Engineer: The target is a condensation domain-containing protein from Nocardia, possibly just one domain of it. The site spans strands and nearby loops, and the binder is an 89-residue helical minibinder.

Target sequence: MELRSTAAVVPAVSPVGPTPAGTASFTVHFTGYLYAVGLRDAFADLIARHEQLRTVYPMPGSSAAPRVLSATAAVLPRLVPTPVIAAELPDAITEFVDAETAAPLSVPVRARTFRPLADPEDIPHHLLVVILRRAAVDRVSPARLARDLMTAYAARRRNLVPTWDGARPAHRLTVHELQGVRLVESGGEGIADAYR

Starting binder: SYQADIDRARDLLEYQEAVADVLSRNPKNLKLMRLSKARIEDAYHNMKQIPGVSKEEKEELAERFDALLERVKALIARARAMQAEAAAQ

Folding the sequences together gives this model.
């Protein structure tokens, strides 16, 4: 009998805790090595696909209308991982959320990747936290955005441009929940499959 | 492309600078400090091997790598001194 390490991409739309009115959020857990260049490119692909992620909102009191930026003009989050002591991770996330939501989100998407520092013997992981203006998720749920992001990331890991036709590969990863935290393990498929 | 390799070196340098900030607030974690030093040394070695990079750009990165290594070495020295002081009590 063979045991398989299996994981599926489950778009982990987990709030980081209550978020302020007018915002939404999701998180993605990455087990092991993170292809940071690929994640940056996947985020650009997501923003190109979803025009509400590249709609810039005027400051309160302005008479200006929201303006849709082109995909190449869009503001991208800086996703170089932020190292933290593992015990400090909840406070670091809270600080990030508080800082980004202190004013209305003129740029409608904010994101940061956290890397808890761990002993060399432990499997490394990363936590991507995404904060969204509520208007950016009126037409597309945070769960759908997370799935689209992971579809793009899986393609970028293979040096491919993502396709959005919804076709499913034959190979899938399954999700193991471990101690109340969702973990994603690769079974030899792309990352998008690991996050279904 | 060689520019992609340089960009990765800059990102790794930025990351390790942030690790040094974390370790400065956690002054007893010698194991992580030594790991960080080794990773900085490896990244620095790899940066020096990237072909086709201007002398000015390599010198800029080398200055940042050198400063970061000195910073991490100082953190290690301080952590060792704190261990020695605690053992003497």

Analyst: All structures and binding effects discussed here are computed, not measured. The binder's first helix lies across target Val80, Pro81, Pro83 and Ile85, while its second reaches the loop around target Pro120.

Engineer: What does Glu14Arg + Ala18Leu do to the binder? Glu14 forms a salt bridge with target Arg78 and touches Val80, while Ala18 rests on target Pro83.

Analyst: Predicted binding is greatly reduced. Leu18 still meets Pro83, but Arg14 has no stable partner, and binder Asp11 also loses its bridge to Arg78. Placing a positive charge beside that arginine is a likely cause.

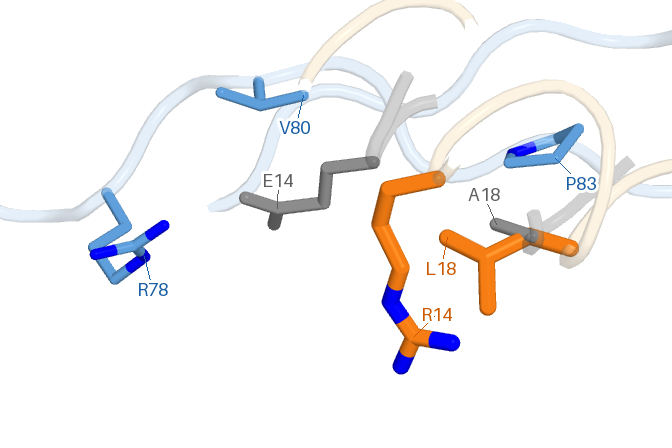
Glu14Arg + Ala18Leu near target Arg78, Val80 and Pro83, with old side chains gray, new ones orange and target residues blue. The close-ups each come from a single predicted structure, whose polar contacts are dashed; the discussion ignores those that don't recur across predictions.

Engineer: And Ala4Lys + Leu35Tyr? Ala4 has no lasting contact, and Leu35, on the second helix, touches target Pro120.

Analyst: Predicted binding is improved, making this the best design so far, and both changes carry forward. Tyr35 spans target Pro120 and Arg196, while Lys4 grazes target Asp41. Binder Lys31 gains a bridge to Asp119, though binder Tyr15 loses its hydrogen bond to Arg115. The ring's wider coverage may help, but neither change is tested alone.

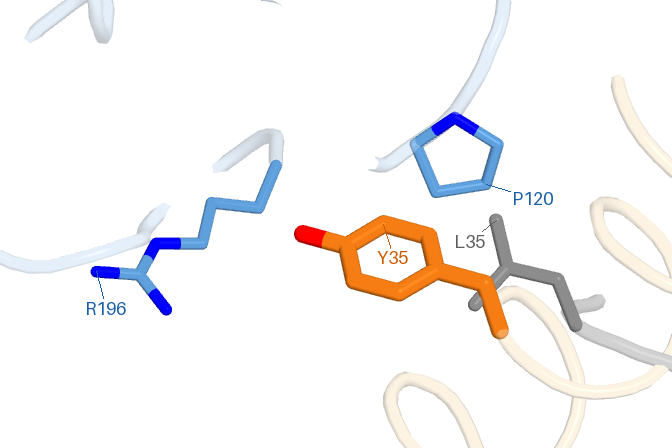
Leu35Tyr beside target Pro120 and Arg196.

Engineer: What about Tyr15Glu + Tyr35Ile? Tyr15 sits among target Pro81, Pro83, Arg115 and Tyr195, and Tyr35 covers Pro120 and Arg196.

Analyst: This is predicted to impair binding severely. The binder shifts, Glu15 pairs with Arg115, and Ile35 keeps only Pro120. A salt bridge seems a poor substitute for aromatic packing.

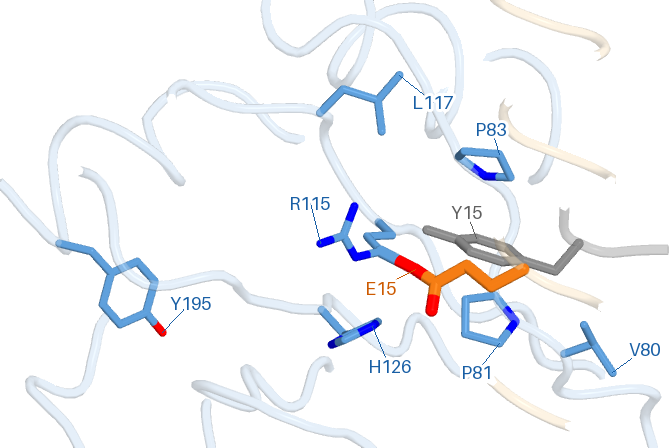
Tyr15Glu among target Pro81, Pro83, Arg115 and Tyr195.

Engineer: How does Glu14Gln + Ala18Tyr fare, changing the partners of target Arg78 and Pro83?

Analyst: Predicted binding falls sharply, and the binder has no reliable placement from which to read contacts. Losing the charge and crowding Pro83 are both plausible causes.

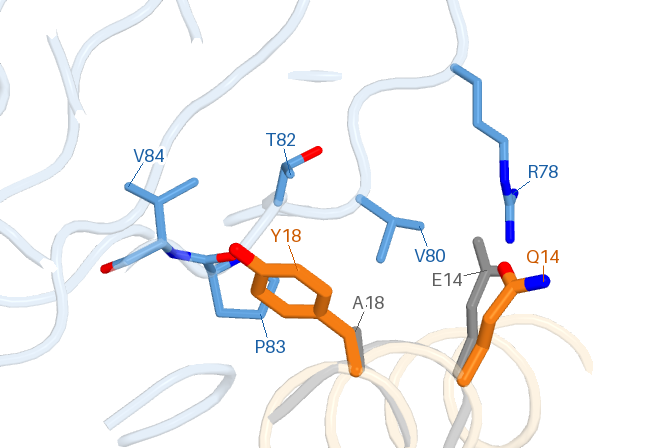
Glu14Gln + Ala18Tyr laid onto the earlier pose, near target Arg78, Val80 and Pro83.

Engineer: Take Tyr15Ile + Lys31Gly. Tyr15 occupies the proline-lined patch, while Lys31 bridges to target Asp119 and Glu121 and touches Pro120.

Analyst: Predicted binding is greatly reduced, with no trustworthy bound arrangement. Isoleucine may not fill the ring's space, and glycine removes a charge and could loosen the second helix.

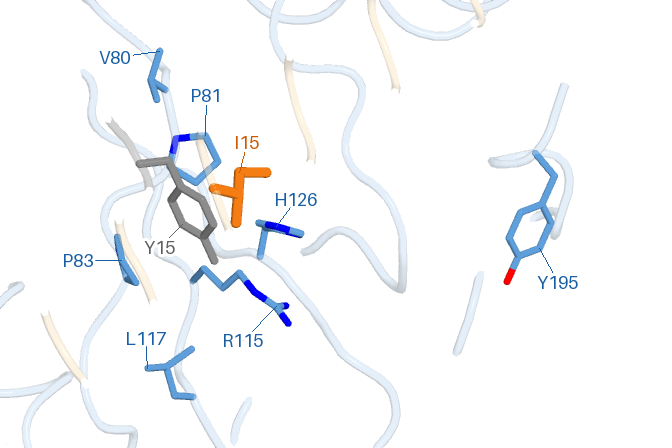
Tyr15Ile among target Pro81, Pro83, Arg115 and Tyr195.

Engineer: What about Leu12His + Tyr15Ala? Leu12 lies against target Ala194 and Tyr195, beside the patch that Tyr15 fills.

Analyst: There is a large drop in predicted binding. The binder moves, His12 meets target Tyr33, and Ala15 holds nothing steadily. Removing the ring probably removes an anchor.

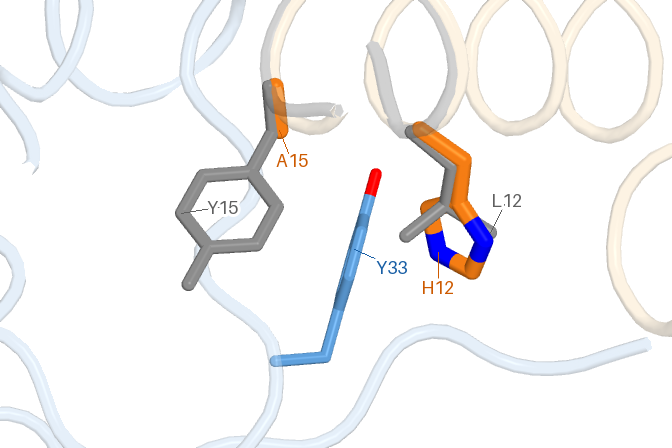
Leu12His + Tyr15Ala with target Tyr33, the old binder laid onto the new pose.

Engineer: And Arg25Pro + Arg39Lys? Arg25 has no stable contact, and Arg39 only brushes target Arg196.

Analyst: The pair is predicted to impair binding strongly. Neither new residue engages the target, binder Val22 and Asn26 leave Ile85, and binder Glu14 leaves Val80. Proline may distort the end of the first helix, disturbing residues that do make contact.

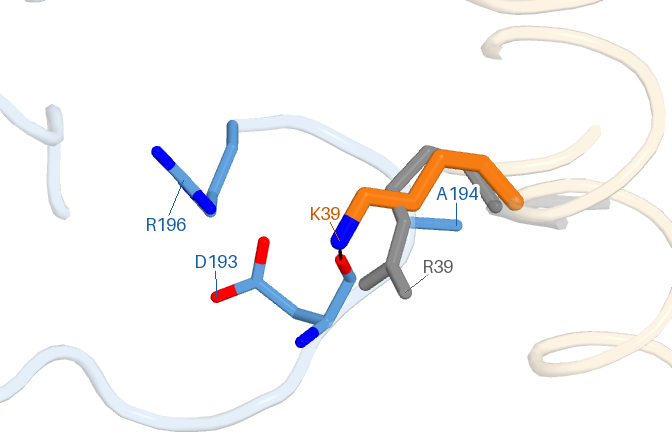
Arg39Lys near target Asp193, Ala194 and Arg196.

Engineer: How about Asp7Glu + Tyr15Phe? Asp7 has no steady partner, and Tyr15 contacts target Pro81, Pro83, Arg115 and Tyr195.

Analyst: This is predicted to improve binding, so both changes join the best design so far. Glu7 forms a salt bridge with target Arg40, Phe15 keeps the ring's contacts, and binder Arg39 settles against Arg196. The longer acid probably reaches better and the hydroxyl looks dispensable, though their effects cannot be separated.

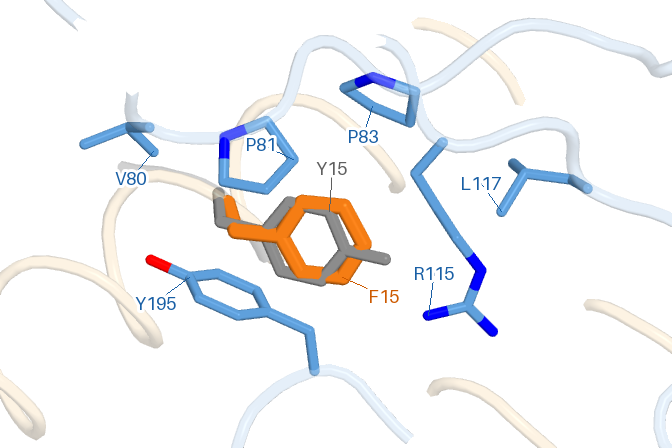
Tyr15Phe among target Pro81, Pro83, Arg115 and Tyr195.

Engineer: What does Val19Ala + Tyr35Ile do? Val19 touches target Pro83 and Leu117. Tyr35 lies on Pro120 and Arg196, hydrogen-bonding to the latter's backbone.

Analyst: Predicted binding is reduced. Ala19 keeps only Pro83 and Ile35 only Pro120, while binder Arg39 leaves Arg196 and sits near the similarly charged target Arg115. The smaller side chains probably cover too little surface.

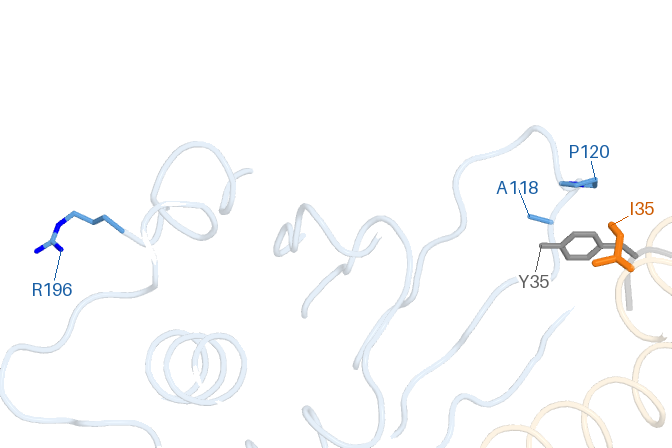
Tyr35Ile near target Ala118, Pro120 and Arg196.

Engineer: And Phe15Val + Ala18Phe? Both old residues touch target Pro83, with Phe15 also filling the adjoining patch.

Analyst: Predicted binding drops steeply, and no dependable pose emerges. Apparently a ring at 18 cannot replace the one at 15, and it may itself be too bulky.

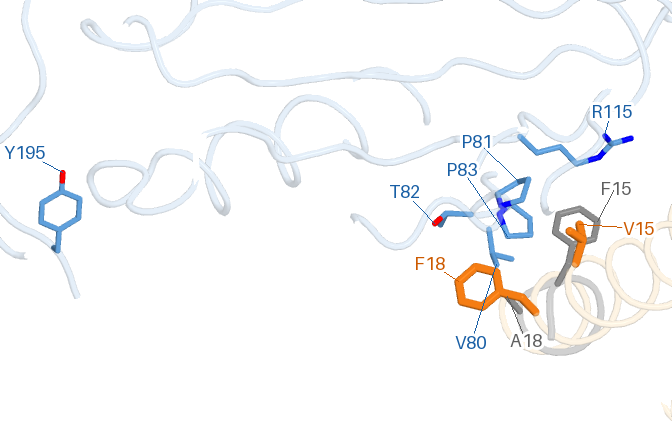
Phe15Val + Ala18Phe near target Pro81, Pro83, Arg115 and Tyr195.

Engineer: Consider Glu7Asp + Phe15Asp, changing a partner of target Arg40 and the ring in that patch.

Analyst: Predicted binding is much reduced. Asp15 pairs with target Arg115, but the binder shifts and loses its bridges to target Arg40 and Asp41. Charge pairing again seems unable to replace the ring.

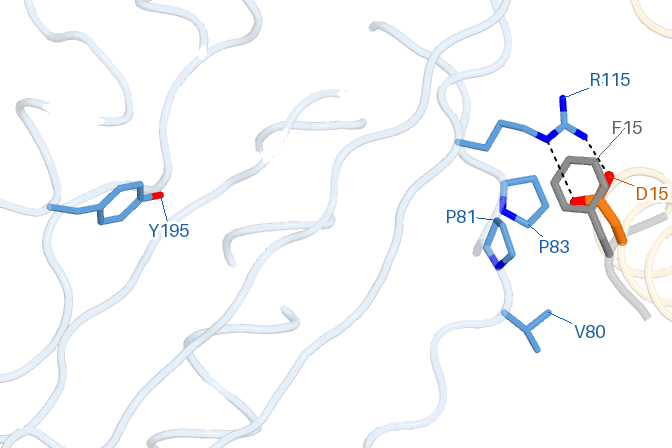
Phe15Asp among target Pro81, Pro83, Arg115 and Tyr195.

Engineer: What about Val19Ile + Arg39Tyr? Val19 contacts target Pro83 and Leu117, and Arg39 leans on Arg196.

Analyst: This design is predicted to impair binding. Ile19 loses Leu117 and Tyr39 finds no stable partner, although binder Tyr35 gains a hydrogen bond to target Glu121. The lost packing may outweigh that gain.

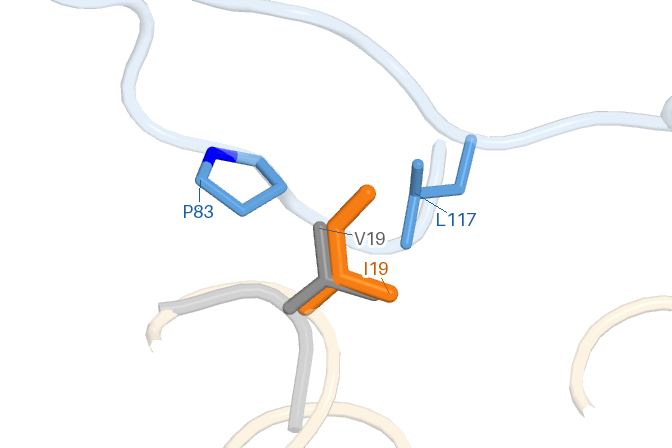
Val19Ile beside target Pro83 and Leu117.

Engineer: And Phe15Glu + Arg39Trp, at the proline-lined patch and the contact with target Arg196?

Analyst: The loss in predicted binding is large. In a shifted pose, Glu15 touches target Pro81 and bridges to Arg115, while Trp39 meets target Tyr33. As with the other acids at 15, the missing ring is the likely problem.

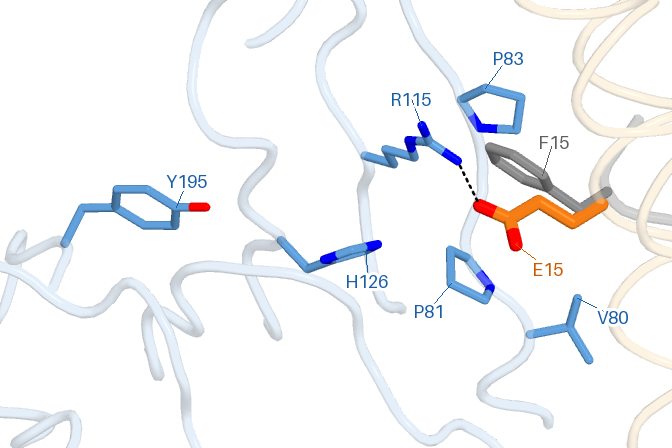
Phe15Glu among target Pro81, Pro83, Arg115 and Tyr195.

Engineer: How does Val19Glu + Val22Tyr fare? Both valines touch target Pro83 and Leu117, and Val22 also reaches Ile85.

Analyst: Predicted binding is greatly reduced, and the binder cannot be placed with confidence. This nonpolar surface may reject a buried charge, a bulky ring or both.

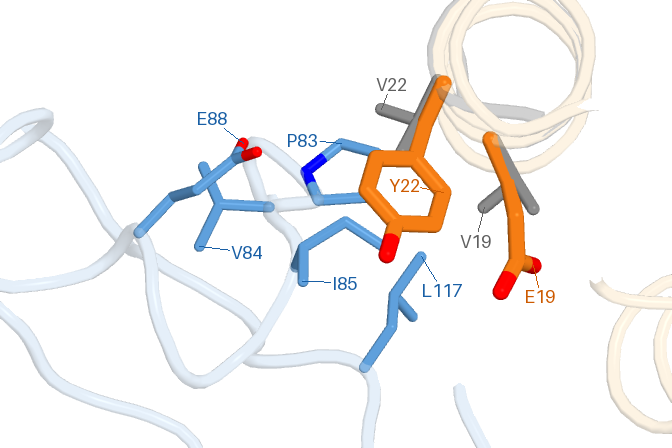
Val19Glu + Val22Tyr laid onto the earlier pose, near target Pro83, Ile85 and Leu117.

Engineer: What about Leu12His + Glu14Asp? Leu12 touches target Ala194 and Tyr195, while Glu14 engages Arg78 and Val80.

Analyst: Predicted binding is essentially unchanged, and the best design so far stands. His12 has no lasting contact, and Asp14 loses Val80 but keeps the Arg78 bridge. That suggests the charge matters more than the packing at these positions.

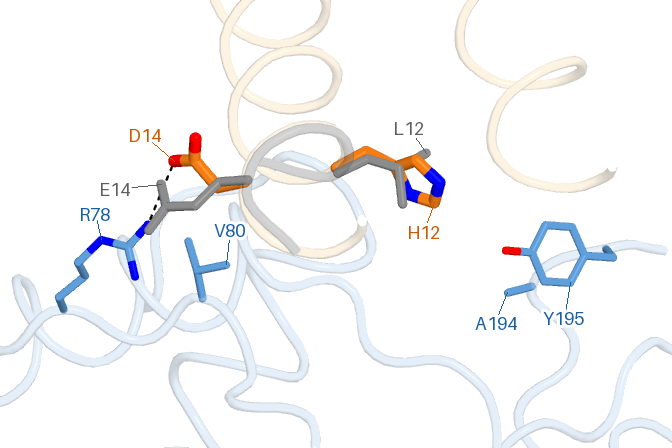
Leu12His + Glu14Asp near target Arg78, Val80, Ala194 and Tyr195.

Engineer: And Tyr35Glu + Arg39Tyr? Both old residues contact target Arg196, and Tyr35 also covers Pro120.

Analyst: Predicted binding is reduced. Glu35 keeps only Pro120, Tyr39 has no steady partner, and binder Leu32 leaves target Leu117. Letting go of Arg196 may explain the decline.

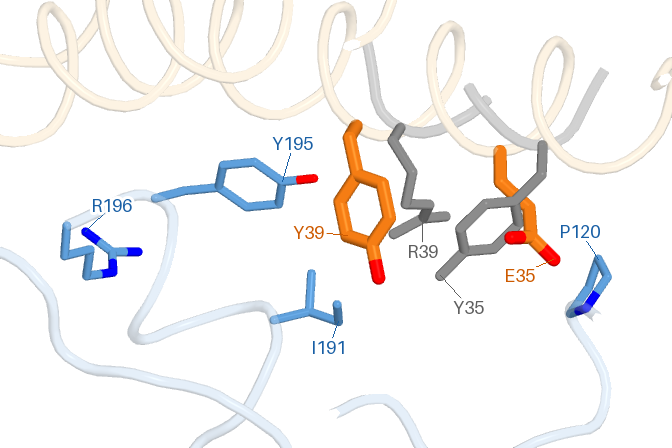
Tyr35Glu + Arg39Tyr near target Pro120, Tyr195 and Arg196.

Engineer: What of Asn26Ile + Tyr35Glu? Asn26, in the binder's loop, touches target Ile85, and Tyr35 spans Pro120 and Arg196.

Analyst: Predicted binding stays about the same, so neither change is kept. Ile26 retains Ile85, and Glu35 touches Pro120 and this time bridges to Arg196. Binder Arg25 also pairs with target Glu88. These bridges may offset the loss of the ring.

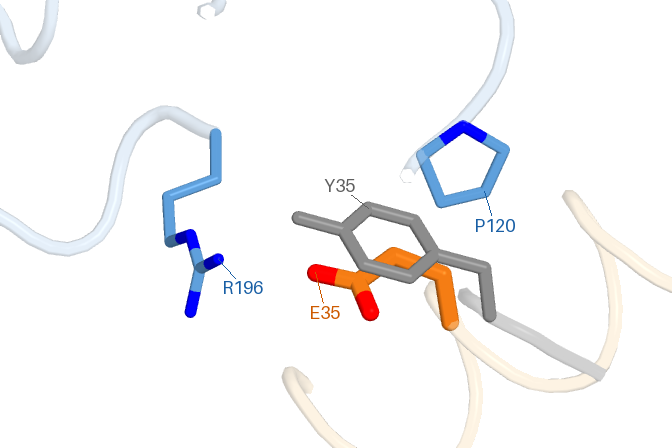
Tyr35Glu beside target Pro120 and Arg196.

Engineer: How about Asp11Pro + Leu12Pro? Asp11 bridges to target Arg40 and touches Val80, while Leu12 meets Ala194 and Tyr195.

Analyst: The changes are predicted to impair binding. Pro11 merely skims Val80 and Tyr195, and Pro12 keeps only Ala194. The lost bridge and strain in the helix probably both contribute.

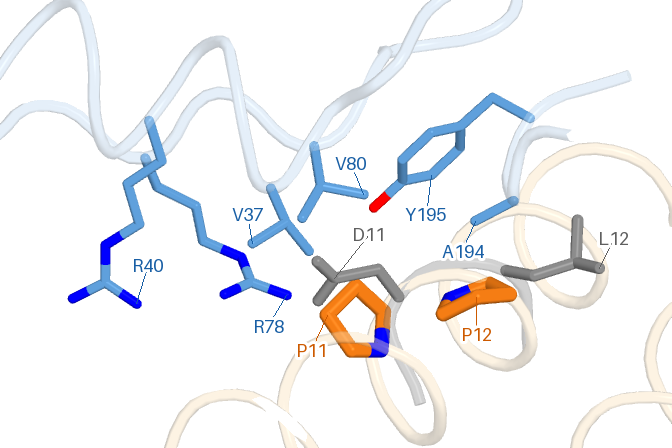
Asp11Pro + Leu12Pro near target Arg40, Val80, Ala194 and Tyr195.

Engineer: Which design is best overall?

Analyst: The one carrying Ala4Lys + Asp7Glu + Tyr15Phe + Leu35Tyr. Its predicted binding is greatly improved over the start, and its interface is modelled with confidence.

Final binder: SYQKDIERARDLLEFQEAVADVLSRNPKNLKLMRYSKARIEDAYHNMKQIPGVSKEEKEELAERFDALLERVKALIARARAMQAEAAAQ

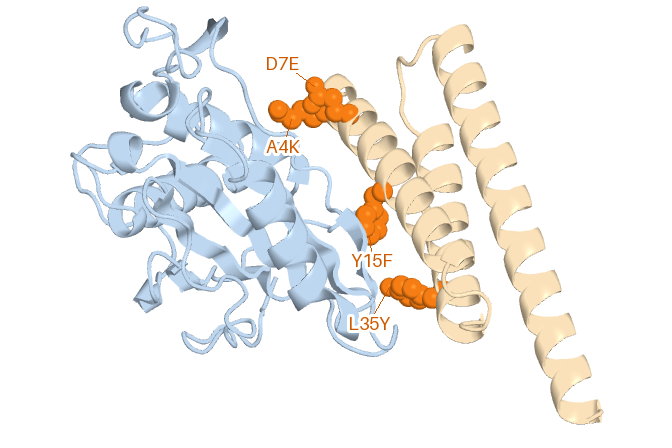
The whole final complex, with the target pale blue, the binder pale orange and side chains that differ from the start as orange spheres.

Engineer: So what does this target want from a binder?

Analyst: The changes come in pairs, so lessons about single positions are inferences. Most consistently, the predictions favor an aromatic ring at binder position 15, against target Pro81, Pro83, Arg115 and Tyr195. Beside it, they favor compact nonpolar residues, Ala18, Val19 and Val22, over the surface formed by target Pro83, Ile85 and Leu117.

Around that core they favor complementary charges: Glu7 and Asp11 for target Arg40, an acid at 14 for Arg78, Lys4 for Asp41, and Lys31 for Asp119. The second helix does best holding both target Pro120 and Arg196, as it does with Tyr35 and Arg39, though Glu35 appears tolerable when it bridges to Arg196.

The predictions argue against aliphatic or acidic residues at 15, a neutral or positive residue at 14, bulk at 18 or 22, charge at 19, and proline in the first helix, even where it makes no steady contact with the target.